A minibinder against a DUF1284 protein from Jannaschia

The target is a DUF1284 domain-containing protein from the bacterium Jannaschia.

Target sequence: MTLRLRPHHVLCSIGFEGSGYDGPFIANMRHIVTQVLRGPGGRDQRIWISDTADAICAPCPKRVGLGCESQDKIDRFDRDHAEALDLTPGQALSWGECHDRAVARVVPADLDRICAGCEWLPLGICKTRLAAAIAAQPGMEKGRPGEETAPNETPVV

The binder is a helical miniprotein of 67 residues, with this starting sequence: PSPKERLQRALMALEYLDYVFRSLSDEEFAYEAPKIFGEGMTKKEGFEYLEKQFDILEEIEEELANQ

The predicted pose of the binder on its target:
Amino acid sequence: MTLRLRPHHVLCSIGFEGSGYDGPFIANMRHIVTQVLRGPGGRDQRIWISDTADAICAPCPKRVGLGCESQDKIDRFDRDHAEALDLTPGQALSWGECHDRAVARVVPADLDRICAGCEWLPLGICKTRLAAAIAAQPGMEKGRPGEETAPNETPVV
Amino acid sequence: PSPKERLQRALMALEYLDYVFRSLSDEEFAYEAPKIFGEGMTKKEGFEYLEKQFDILEEIEEELANQ
């Protein structure tokens, strides 16, 4: 099943550690992020890039139909994130591709610009998680390809 | 509202129902489902129903985008 995400929710999903407007919003976002995107097979999750309210917006107390009480701010977030991540509304791609674009194209300091006005940005959590995701980007299986646990050439003594 | 906007509102309603179904325990769903859908719907069947509706609406959305 395809998951609908607006552009700025890509970075919000990477940065999520439980911040949000209220209990229903947080519970929904926690499910999507921890069970679908970060869970087993999450990199293969099909994403549809939305230009309106999406799966994360569904129980949001700020949602007004297909829009948001903070429409001007959210439109700016989506525009700036779409540009930074090279995303186009109506585009379909994997979550792994969304994630890889984010860590390849965005550094924590960029969040001060593209997330300007976010209520949770001052907590520093999104910056910290993005930095960790960038640091965790290895080259494809560098070093010891699968033999690290199997070598038994070392003498017993 | 345009046909595209009405379709997007229907998709949003399905997104909200998906959240609501996840927010109910198996026992709570069993209590409410007869009032909404009729008897015999399990929570698993409820999610299968939503998935079918998403597929139908997304297919229609794709057709409209190709016009």

The site on the target is built largely from loops, including the amino terminus and much of the stretch from Asp51 to Leu66. Strands contribute Arg4, Arg46 and Trp48, and helical segments add residues such as Pro24, Asn28, His31, Ala55 and Ala58. The binder meets this surface with its first and third helices.

Nothing here rests on measurement; every structure and every effect is a computed prediction. Each mutant is compared with the reference, the best design up to that point, which at first is the starting sequence.

The first mutant carries M12Y in helix 1, where the binder's methionine lies against Ala53, Ala58, Arg63 and Leu66 of the target. If tested, it is expected to come out far behind the reference. No reliable pose emerges for the tyrosine mutant, so its contacts cannot be described. A bulky, rigid ring may not fit where a flexible chain does, and the swap is dropped.

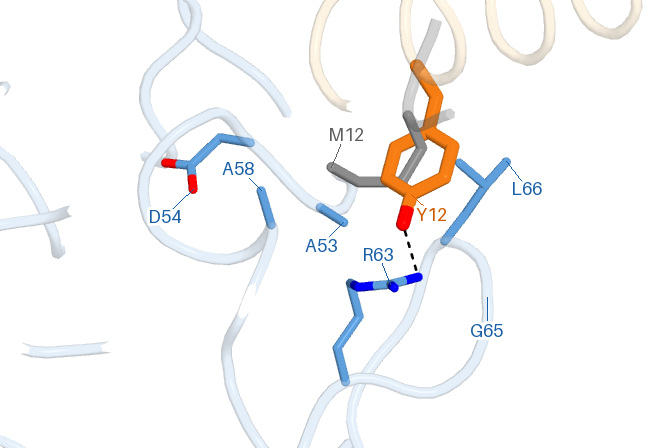
The M12Y swap, with the old side chain in gray, the new one in orange, and target residues including Ala53, Ala58, Arg63 and Leu66 in blue. Only one of the repeated predictions is pictured each time, with dashes for its possible hydrogen bonds; some don't hold up in repeat predictions, and the text doesn't count them.

Farther along helix 1, R22K replaces an arginine that hydrogen-bonds to target Asn28 and rests against His31. Per the model, this swap probably lowers affinity for the target. Lysine still reaches His31 but makes no hydrogen bond, and the binder's Tyr19 loses touch with target Pro24. Since the charge is unchanged, the reach and hydrogen-bonding geometry of the guanidinium group are likely what count. Arg22 stays.

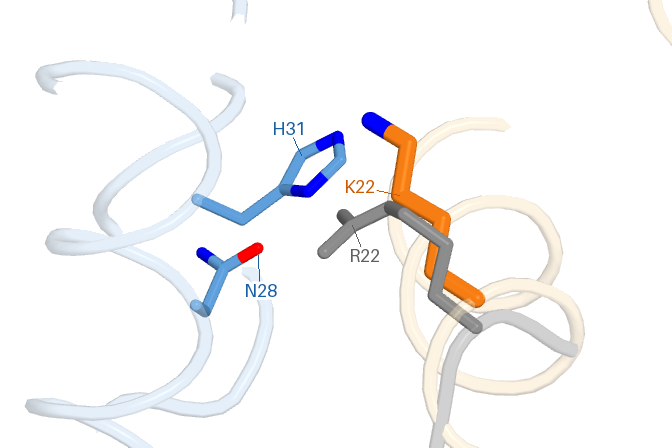
R22K beside target Asn28 and His31.

In helix 3, E61Q puts an amide in place of a carboxylate that forms a salt bridge with target Arg4. When the swap is modeled, the complex is greatly stabilized. Gln61 lies against target Trp48, and helix 1 gains contacts: Lys4 forms a salt bridge with target Asp51, Gln8 hydrogen-bonds to the same aspartate, and Leu11 meets target Arg4. Giving up the original ion pair apparently lets the binder settle more favorably across the site. This mutant becomes the reference.

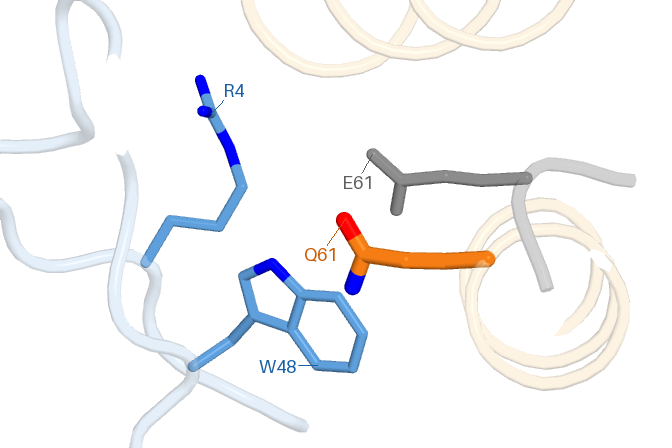
E61Q with target Arg4 and Trp48.

The swap M12E introduces an acid where the binder's methionine now touches target Ala53, Asp54, Ala58 and Arg63. With it, the predicted association seems to deteriorate. The binder adopts a different pose, in which Glu12 only grazes target Val107. A carboxylate is plausibly costly to bury beside two alanines and an aspartate, although the altered pose makes a local explanation uncertain. The reference is unchanged.

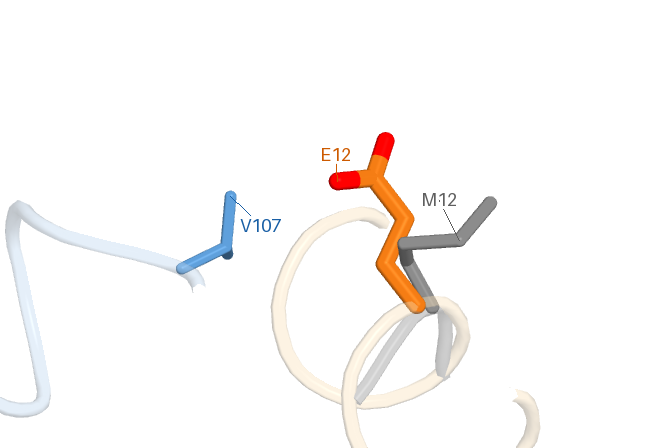
M12E near target Val107, with the previous binder laid onto the new pose.

Y19F removes the hydroxyl from a binder tyrosine that sits against target Pro24, Asn28 and Pro59. By prediction, this mutant should come out about level with the reference. Phenylalanine touches the same residues, which suggests that the ring does the work, as aromatic faces often do against proline. The swap is not carried forward.

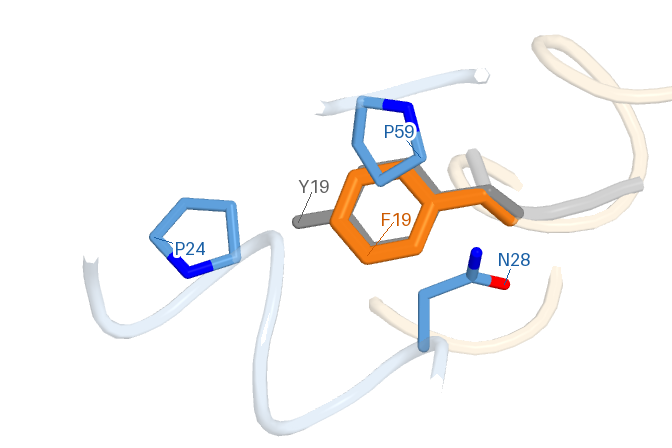
Y19F among target Pro24, Asn28 and Pro59.

The next mutant, M12V, places a short, branched side chain at the methionine's station against target Ala53, Asp54, Ala58 and Arg63. The model indicates that it probably boosts affinity. Val12 keeps contact with Ala58 and Arg63, and the binder's Glu15 gains a hydrogen bond to the backbone of target Ala55. A compact nonpolar group may let the helix lie closer, a reading that also fits the poorer showing of bulky tyrosine and charged glutamate. The new reference carries M12V along with E61Q.

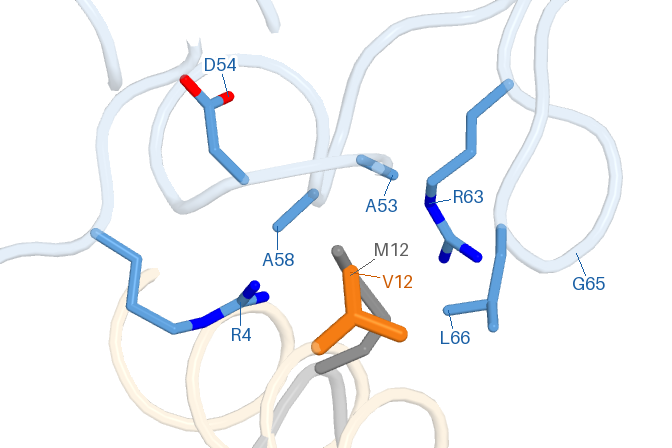
M12V with nearby target residues, including Ala53, Asp54, Ala58 and Arg63.

E15I exchanges the binder's Glu15 for a hydrocarbon side chain. The glutamate forms a salt bridge with target Arg4, and it both touches Ala55 and hydrogen-bonds to its backbone. When this swap is modeled, the complex is strongly destabilized. The pose changes, and Ile15 lies against target Ala53 and Ala58. Isoleucine can make neither polar interaction, and these probably help to hold the helix in register. Glu15 is retained.

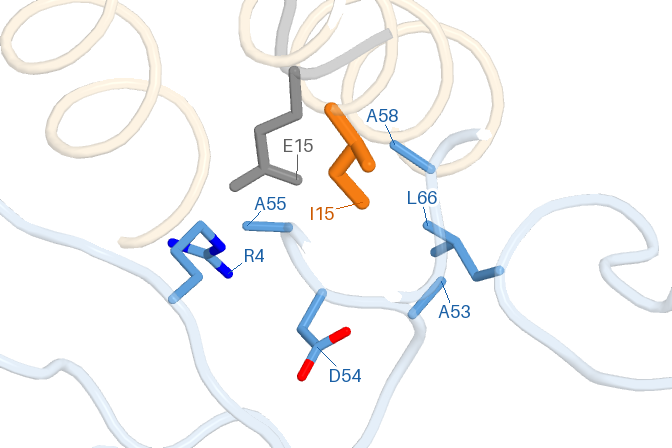
E15I with target residues including Arg4, Ala53, Ala55 and Ala58.

E15H instead offers an imidazole to the glutamate's partners, target Arg4 and Ala55. With this swap, the computed association seems to weaken. His15 touches target Leu3, Arg4 and Ala55, and the binder's Gln61 picks up a hydrogen bond to Arg4, but the salt bridge and the backbone hydrogen bond are gone. The added contacts apparently do not repay the loss of the carboxylate, and the reference stands.

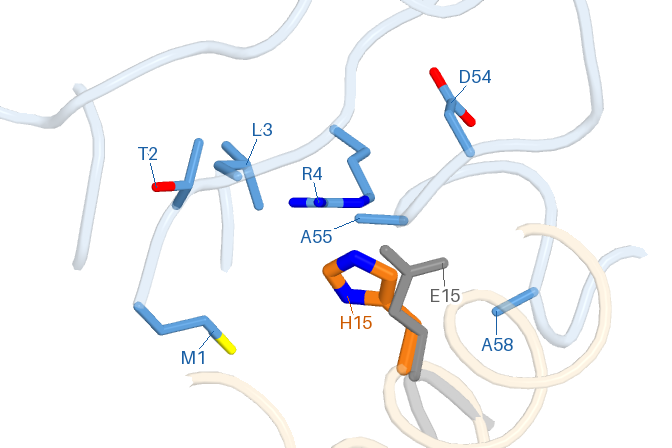
E15H with target residues including Leu3, Arg4 and Ala55.

Earlier in helix 1, Q8D replaces a glutamine that hydrogen-bonds to target Asp51 and touches Thr52 and Leu66. If tested, the mutant is predicted to finish ahead of the reference. Asp8 hydrogen-bonds to Thr52 and keeps the Leu66 contact, although its charge now sits close to that of Asp51. The new bond may outweigh the repulsion, perhaps with the binder's nearby Lys4 tempering the two negative charges. Q8D joins M12V and E61Q in the reference.

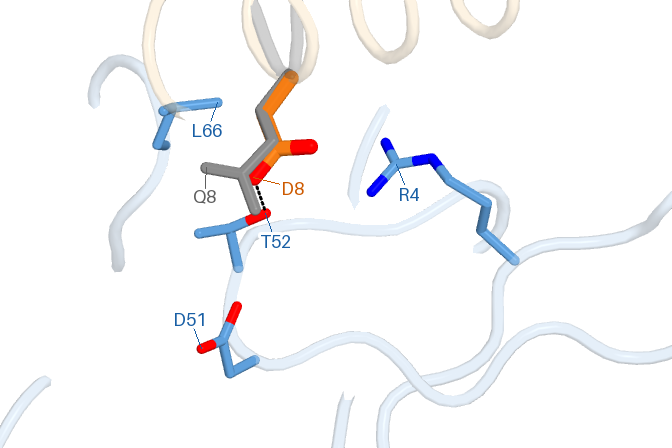
Q8D with target Arg4, Asp51, Thr52 and Leu66.

Y19F recurs on this background, with the binder's tyrosine still against target Pro24, Asn28 and Pro59. Per the model, it probably leaves affinity much as it is. Phenylalanine again preserves those contacts, so the hydroxyl appears dispensable in both settings. The reference keeps Tyr19.

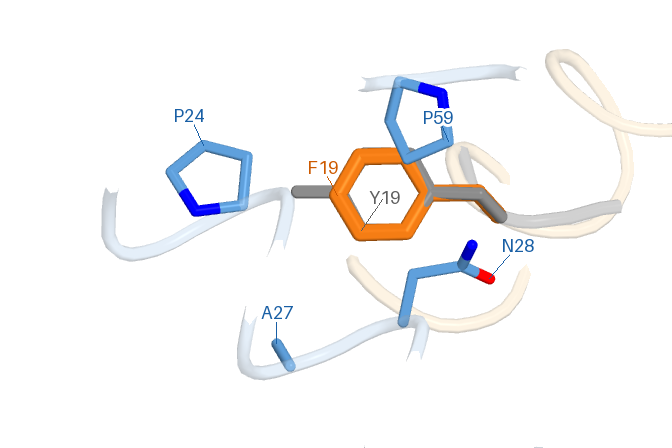
Y19F with target Pro24, Ala27, Asn28 and Pro59.

E5S shortens and neutralizes a helix 1 glutamate that only brushes target Leu66. In the modeled complex, stability is essentially unaffected. Serine makes the same glancing contact, as befits a position at the rim of the interface, and the swap is not adopted.

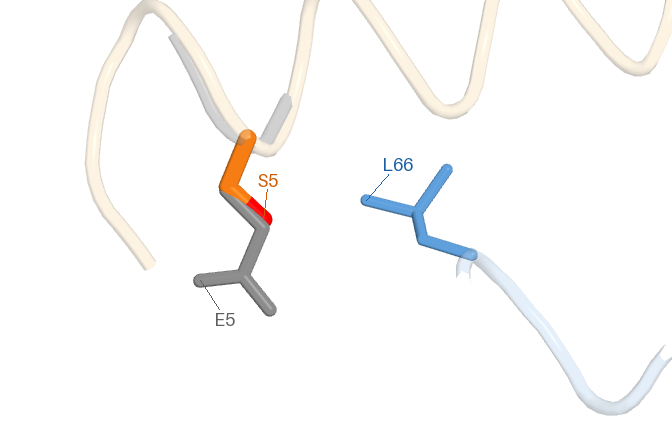
E5S beside target Leu66.

E5H puts a ring at that same position, in place of the glutamate that skims target Leu66. With histidine, the predicted association seems to hold. His5 rests more fully against the leucine, yet the added contact brings no clear benefit, perhaps because it is so peripheral. Glu5 remains.

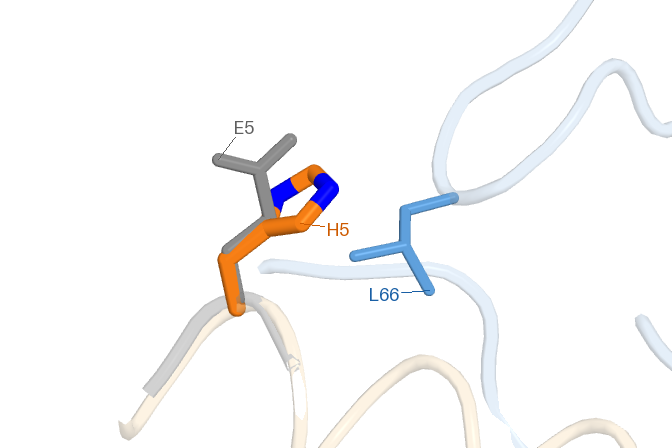
E5H beside target Leu66.

Y19R substitutes a long, charged side chain for the binder's ring at target Pro24, Asn28 and Pro59. This mutant is expected to fall far behind the reference. Arg19 hydrogen-bonds to Asn28 and touches target Ile32 but leaves both prolines, while the binder's Arg22 shifts its hydrogen bond from Asn28 to His31. Given that phenylalanine is tolerated, the likely cost is the loss of ring packing, possibly compounded by the diversion of Arg22. The tyrosine is kept.

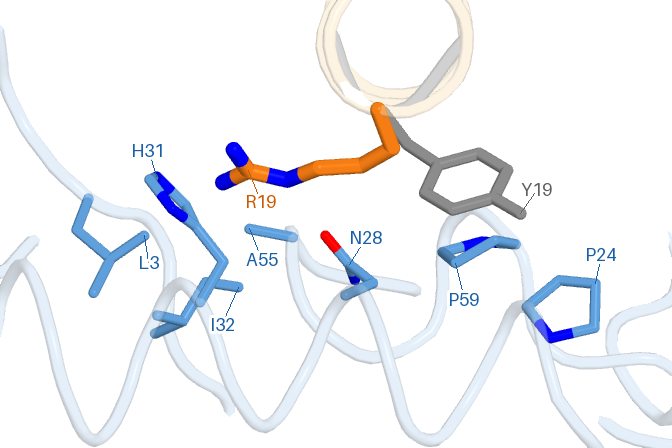
Y19R with target residues including Pro24, Asn28, His31, Ile32 and Pro59.

In helix 3, E58D removes one methylene from a glutamate that hydrogen-bonds to target Thr2. According to the model, affinity probably changes little. Asp58 bonds to the backbone of the same threonine, so either acid seems able to find a partner there. The reference retains Glu58.

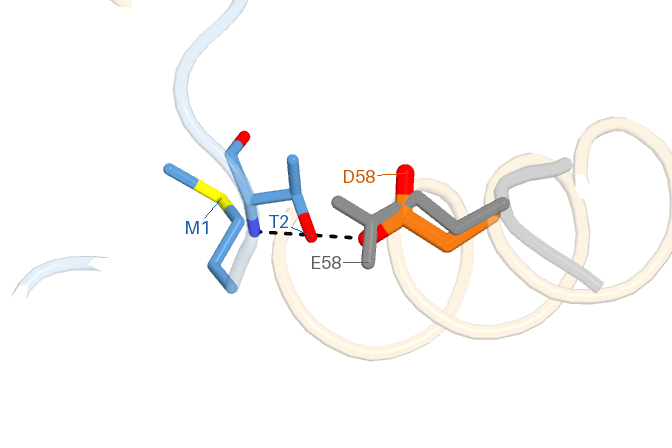
E58D with target Met1 and Thr2.

K4Y replaces the helix 1 lysine that forms a salt bridge with target Asp51. When it is modeled, the complex is destabilized. Tyr4 finds no lasting contact with the target. The lost ion pair is the simplest explanation, and removing a positive charge may also sharpen the repulsion between binder Asp8 and target Asp51. Lys4 stays.

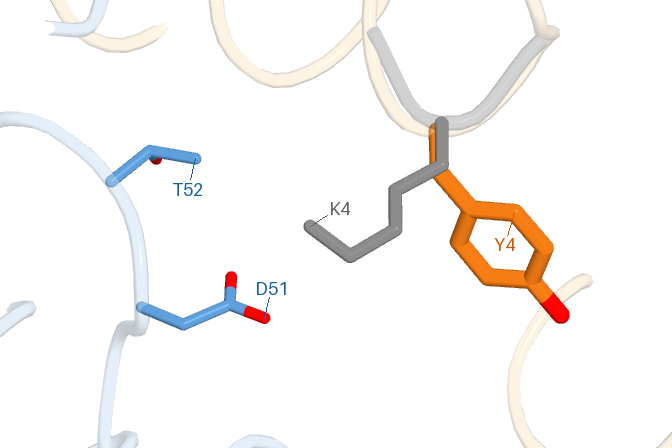
K4Y with target Asp51 and Thr52.

Q61M puts a nonpolar chain in place of the binder glutamine that lies against target Trp48. With this swap, the computed association seems about the same. Methionine rests on the same tryptophan, which suggests that the amide is not essential and that an uncharged side chain of similar reach will serve. Gln61 is kept.

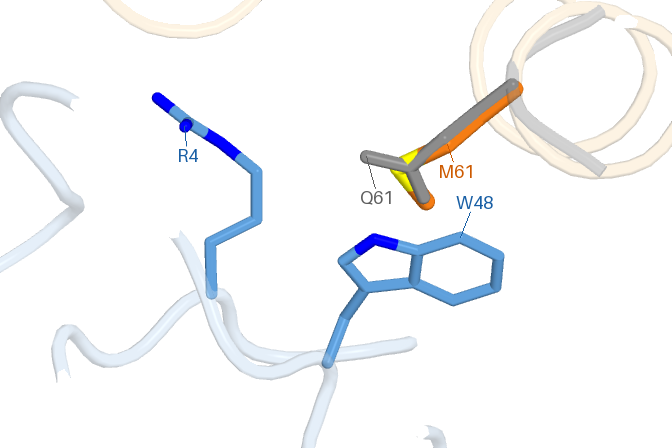
Q61M with target Arg4 and Trp48.

The best design of the series therefore carries Q8D, M12V and E61Q. It is predicted to bind far better than the starting design, and its interface is modeled with confidence.

Final sequence: PSPKERLDRALVALEYLDYVFRSLSDEEFAYEAPKIFGEGMTKKEGFEYLEKQFDILEEIQEELANQ

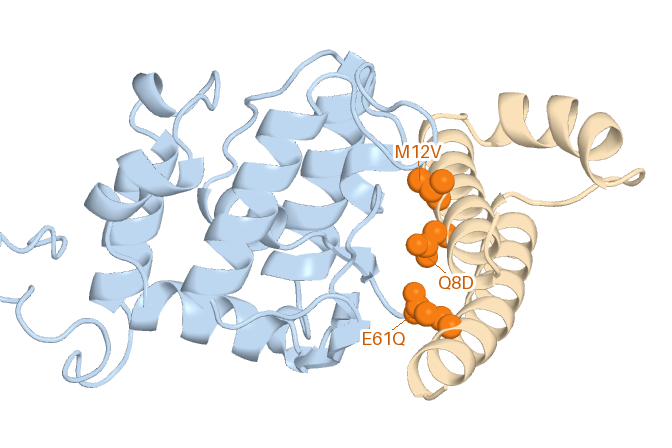
The whole final complex, with the target in pale blue, the binder in pale orange, and the side chains changed by Q8D, M12V and E61Q as orange spheres.

The predictions favor a binder whose first helix carries most of the interface, with polar anchors set among nonpolar contacts. Position 12 does best with a compact hydrophobic residue, valine, against target Ala53, Ala58 and Arg63. Position 19 calls for an aromatic ring, tyrosine or phenylalanine, against target Pro24 and Pro59. The preferred anchors are Lys4 for target Asp51, Asp8 for target Thr52, Glu15 for target Arg4 and the Ala55 backbone, and Arg22 for target Asn28. On the third helix, the predictions favor uncharged glutamine or methionine at position 61, beside target Trp48. Position 5 accepts glutamate, serine or histidine, and position 58 either acid. The binder's Arg9, Leu11, Tyr16, Phe54, Glu62 and Ala65 also touch the target, but no mutant probes their importance.

The choices the predictions disfavor are a large ring or an acid at position 12, loss of the carboxylate at 15, arginine at 19, lysine at 22, tyrosine at 4 and glutamate at 61. Positions 61 and 8 also caution against judging a contact in isolation, since the modeled complex improves on giving up a salt bridge at one and on accepting a nearby like charge at the other.